Mutations in a minibinder against a Marinomonas DUF6795 domain-containing protein

The binder covered a surface of strands and adjoining loops on the target, a DUF6795 domain-containing protein from Marinomonas. This surface mixed aromatic and aliphatic side chains with several glycines and a pair of arginines. The 77-residue binder met it mainly through its third and fourth helices and the loop between them. All structures and effects described here were computed, not measured, and may not reflect real binding.

Target sequence: MSSFVNSTIQAMRDHPKLFLLVLWLSSTVYGDDGMGIFKKKETGCVFSGFDGQLLYEGEPAADAVLIRKYELFGRKGEDKATTDSNGHFQFDSVFWEFTEPYLTPTGFLVHQQIFVQYQNAETQIWGGAKVEPTELYEFNNQRPNNLVCEITAGAKRVNTGKRGFIGTNCHWN

Starting binder sequence: MSVEELLEELKKAASGNPKALRLVKKIIRKYEEGESDSSVIEAIKELLFEVSANPEINNPEVIKTGMELFKKLIDAQ

Each candidate carried one mutation of the binder and was compared with the best design so far, initially the starting design.

1. With M67→Y, affinity for the target was predicted to decrease. Methionine, in helix 4, had rested against target L109, and tyrosine kept that contact without adding another. A rigid, polar-tipped ring may have suited the spot less than a flexible chain did. The mutation was dropped.

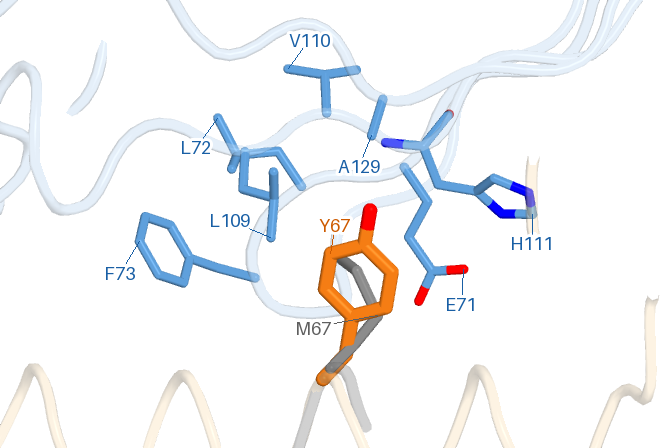
M67→Y near target L72, F73, L109 and H111, with the old side chain gray, the new one orange and target residues blue. Dashes in these pictures mark polar contacts in a single prediction; only those that persist from model to model count as bonds in the text.

2. In the F70→L variant, the modelled interaction was disfavoured. The helix 4 phenylalanine had lain against target F73, G107 and L109. Leucine lost G107, although binder M67 now reached target L72 and F73. The broad ring probably covered the glycine backbone in a way leucine could not, and F70 was retained.

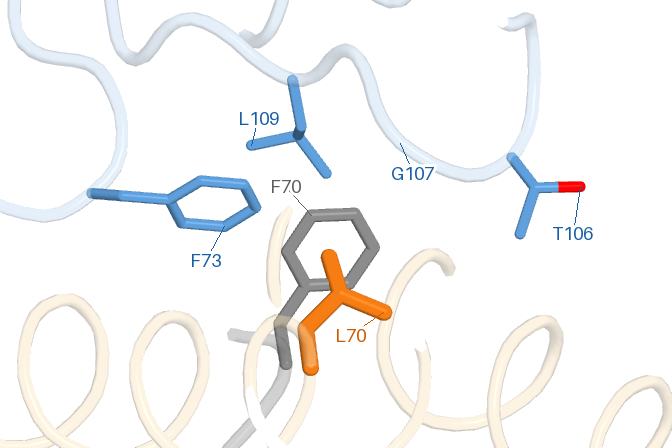
F70→L with target F73, T106, G107 and L109.

3. When the binder underwent F49→I, the complex was expected to form more readily. In helix 3, phenylalanine had touched target A129, V131, G164 and F165; isoleucine kept all but G164. No new contact explained the gain, though a compact, branched side chain may have fitted this nonpolar patch more comfortably. This candidate became the best design so far.

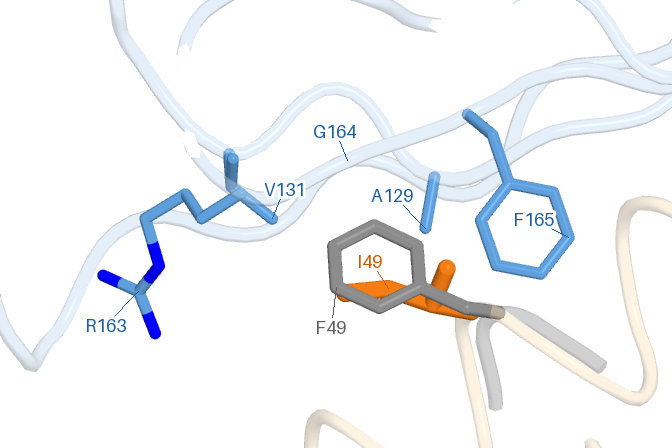
F49→I with target A129, V131, G164 and F165.

4. Introduced into that design, P55→I produced a predicted gain in binding. The loop proline had touched only target A155, whereas isoleucine also reached Q124, I125, G127 and G167. Binder S52 gained a hydrogen bond to target H111, and binder E56 one to the backbone of A155. The larger nonpolar side chain probably filled space that proline had left open. The mutation was carried forward with F49→I.

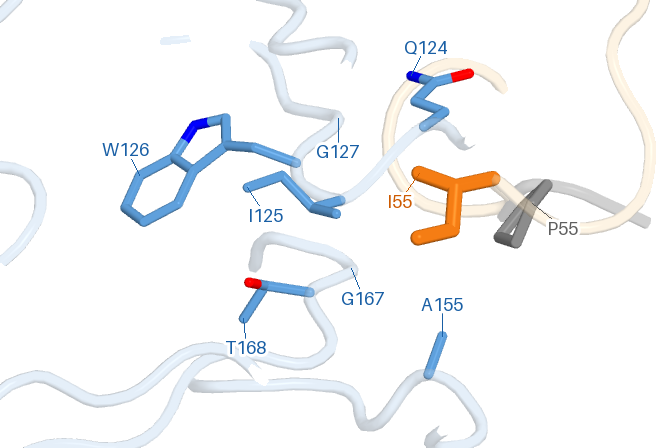
P55→I with target Q124, I125, G127, A155 and G167.

5. I55→L left predicted complex formation essentially unaffected. Leucine kept the contacts of isoleucine except target G127, while the new hydrogen bonds from binder S52 and E56 disappeared. This suggested that nonpolar filling of the site mattered more than those bonds. Isoleucine was kept.

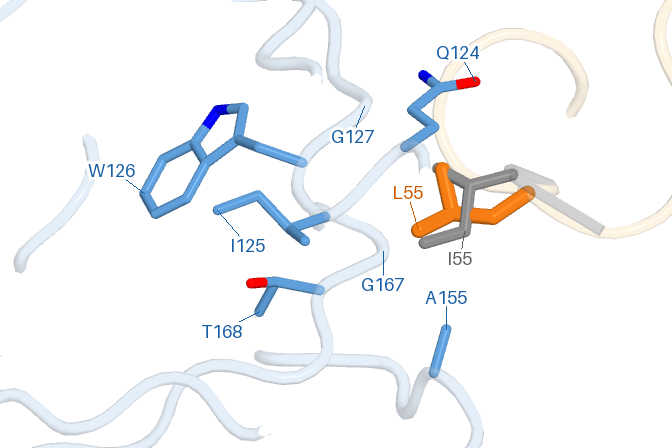
I55→L with target Q124, I125, G127, A155 and G167.

6. With K71→R, computed affinity stayed about level. Like lysine, the helix 4 arginine leaned on target F73, and it added a hydrogen bond to that residue's backbone. Such a bond may gain little over one to water. The mutation was not adopted.

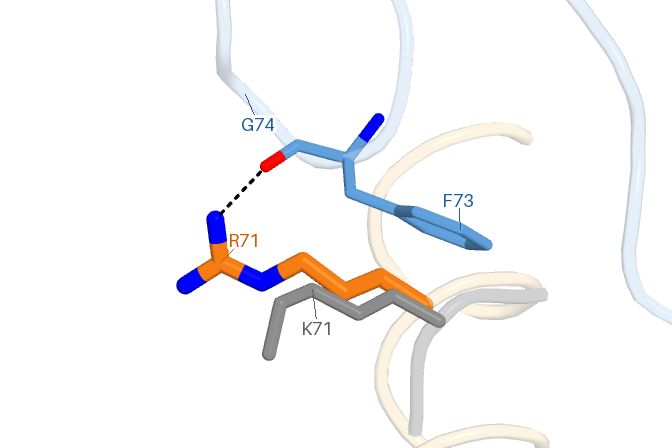
K71→R with target F73 and G74.

7. In the E46→Y variant, the predicted interaction was largely unchanged. The helix 3 glutamate had made no lasting contact, while tyrosine settled against target F165. The added aromatic contact was perhaps too peripheral to help, and E46 remained.

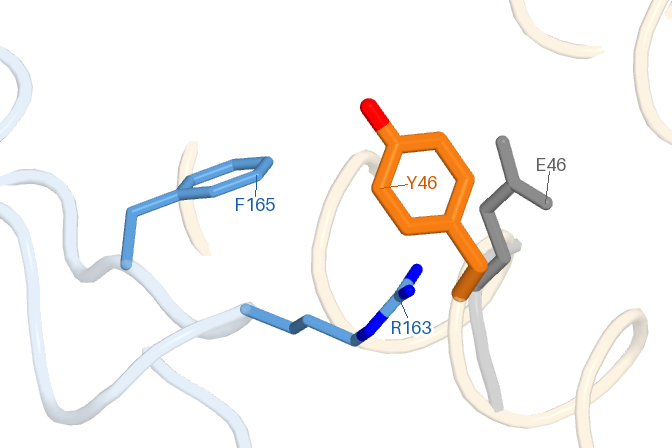
E46→Y with target R163 and F165.

8. After E50→T, the complex was expected to form about as readily. This helix 3 glutamate had formed a salt bridge with target R157 and lain against F165. The shorter threonine only grazed them, so neither contact appeared essential. The best design so far stood.

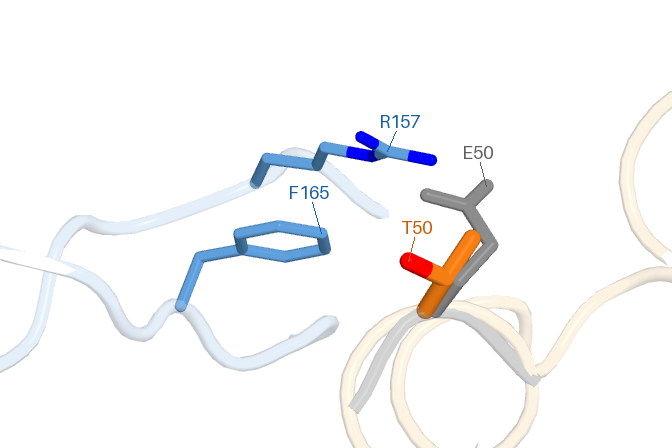
E50→T with target R157 and F165.

9. Placed in the best design so far, E50→F produced no net change in modelled binding. Phenylalanine kept the contact with target F165 but gave up the salt bridge, and binder I55 lost touch with target G167. Pairing the aromatic rings offered no evident advantage, and the mutation was set aside.

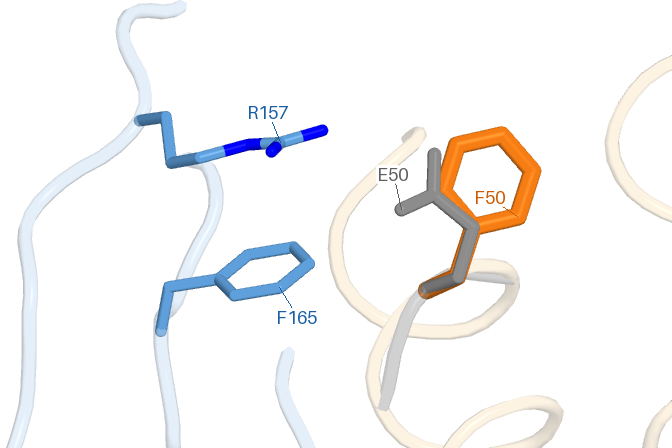
E50→F with target R157 and F165.

10. E50→L had little effect on predicted complex formation. Leucine also rested on target F165 and could not pair with R157. An aliphatic side chain seemed to serve about as well as the charged one, and it was not carried forward.

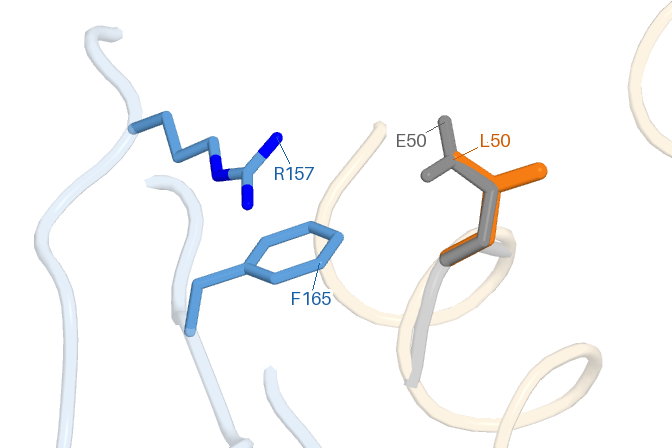
E50→L with target R157 and F165.

11. With L48→V, affinity was predicted to hold steady. The smaller valine in helix 3 still reached target L109, as leucine had, although the hydrogen bond from binder S52 to target H111 was lost. That bond again looked dispensable. L48 stayed.

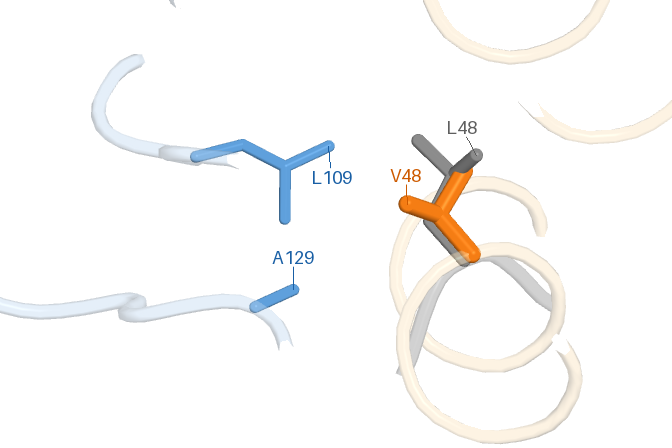
L48→V with target L109 and A129.

12. In the E50→W variant, the computed interaction was neither favoured nor disfavoured. Tryptophan behaved like phenylalanine, keeping target F165 while the salt bridge and the contact of binder I55 with target G167 were lost. Tolerance of such different sizes suggested a partly exposed position. Glutamate was retained.

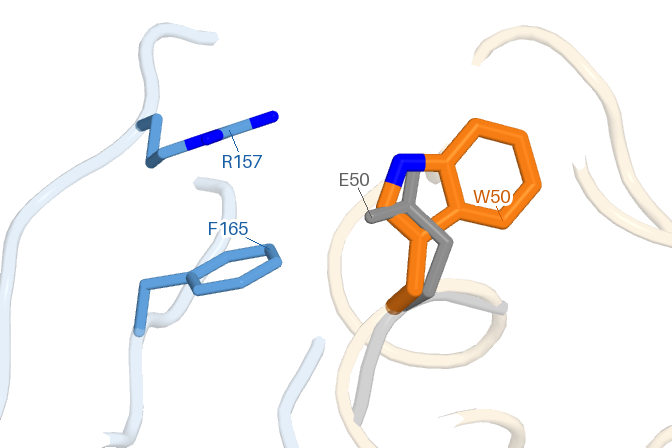
E50→W with target R157 and F165.

13. When the binder underwent K19→M, the modelled complex formed about as readily. The lysine, in helix 2, had sat near the similarly charged target R157; methionine made no persistent contact. Any repulsion relieved was probably weak, and the mutation was not kept.

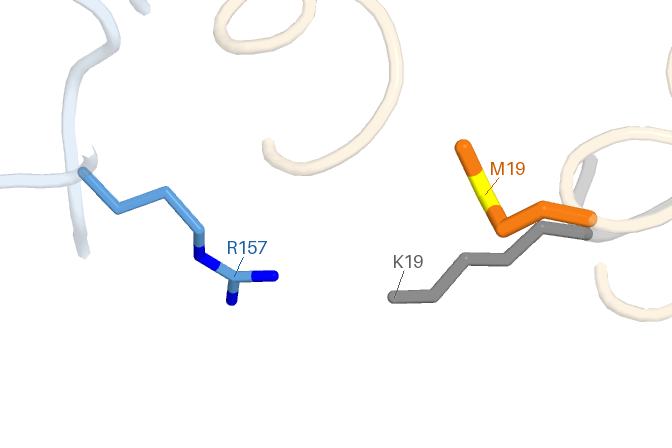
K19→M with target R157.

14. Introduced into the best design so far, A53→E produced a predicted loss in binding. The helix 3 alanine had nestled against target F165 and I166. Glutamate kept these contacts and added packing and a salt bridge with R157. Binder S52 gained a backbone hydrogen bond to target G128, while binder E50 lost its contact with F165. The cost of crowding and partly burying a charge plausibly outweighed the new bonds, and alanine stayed.

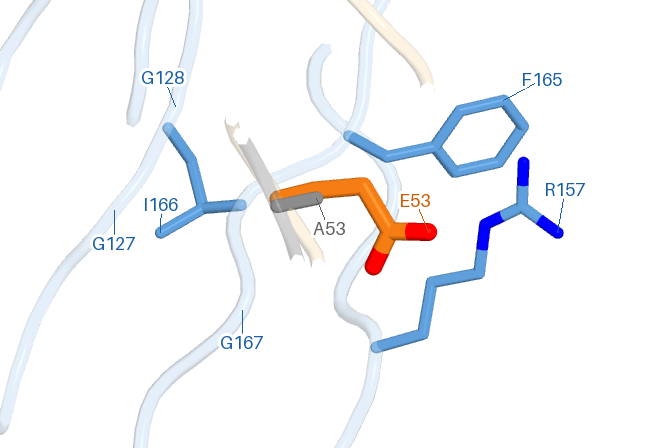
A53→E with target G128, R157, F165 and I166.

15. K19→R left predicted complex formation much as it was. Arginine, like lysine, placed a positive charge near target R157, so the local chemistry hardly changed. It was not adopted.

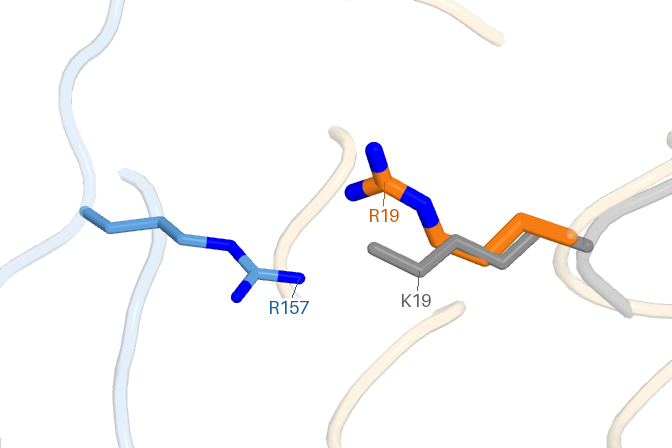
K19→R with target R157.

16. With K19→D, expected affinity stayed about the same. Aspartate removed the like-charge pairing but formed no stable contact with target R157, perhaps being too short to reach it. Positive, neutral and negative residues had thus fared alike here, and lysine remained.

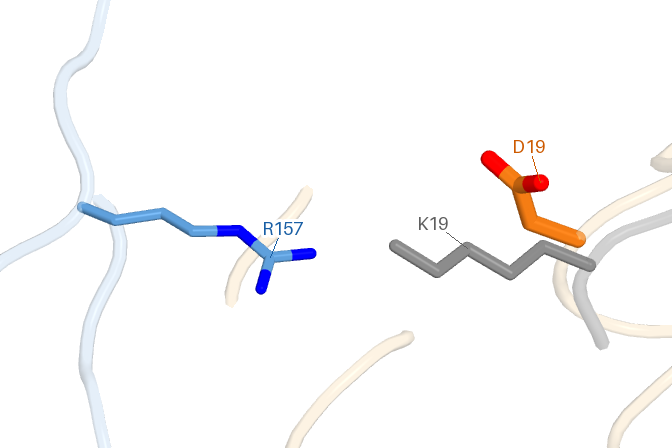
K19→D with target R157.

17. In the A53→S variant, the modelled interaction was essentially unaffected. Serine preserved the packing on target F165 and I166 and hydrogen-bonded to R157. Binder S52 exchanged its bond to target H111 for one to the A129 backbone. Binder E50 lost F165, as it had with A53→E, so glutamate's size or charge was the likelier cause of that earlier decline. Alanine was kept.

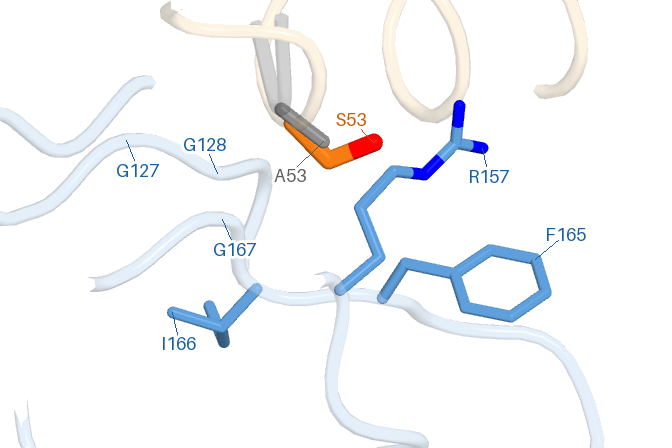
A53→S with target G128, R157, F165 and I166.

18. After E42→K, the complex was predicted to form about as readily. The helix 3 glutamate had formed a salt bridge with target R163, whereas lysine found no regular partner. Binder K45 gained a hydrogen bond to the backbone of target F108. Either this compensated or the salt bridge had contributed little. The mutation was not carried forward.

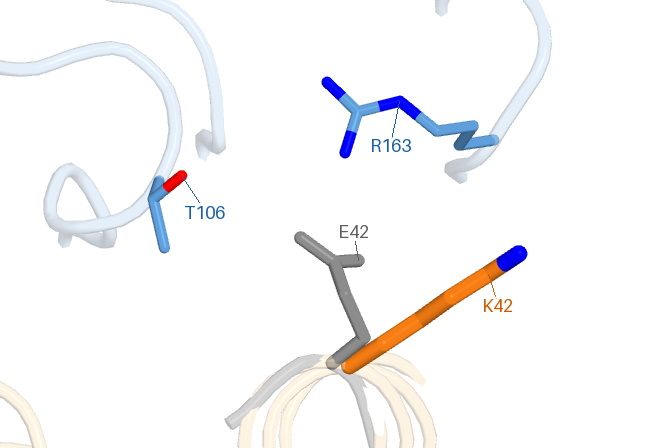
E42→K with target T106 and R163.

The best design overall was candidate 4, carrying F49→I + P55→I. Its predicted binding was far better than that of the starting design, and its interface was modelled with confidence.

Final binder sequence: MSVEELLEELKKAASGNPKALRLVKKIIRKYEEGESDSSVIEAIKELLIEVSANIEINNPEVIKTGMELFKKLIDAQ

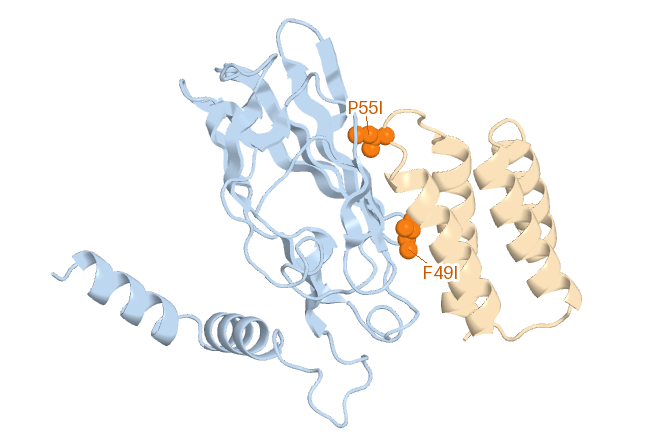
The final complex, with the target pale blue, the binder pale orange and the side chains that differ from the start as orange spheres.

The predictions favoured well-fitted nonpolar side chains at a few binder positions. Position 49 did better with isoleucine than phenylalanine against target V131 and F165. Loop position 55 called for isoleucine or leucine, reaching target Q124, I125, A155 and G167. Position 53 suited a small residue, alanine or serine, against target F165 and I166. In helix 4, phenylalanine at 70 was preferred over target F73, G107 and L109, and methionine at 67 beside L109, which either leucine or valine at 48 could also touch.

The substitutions to avoid, by the same predictions, were tyrosine at 67, leucine at 70 and glutamate at 53. Binder positions 19, 42, 46, 50 and 71 tolerated every replacement tried. Charge pairing with target R157 and R163 and additional hydrogen bonds brought no evident advantage, so the models favoured attending to shape and nonpolar packing first.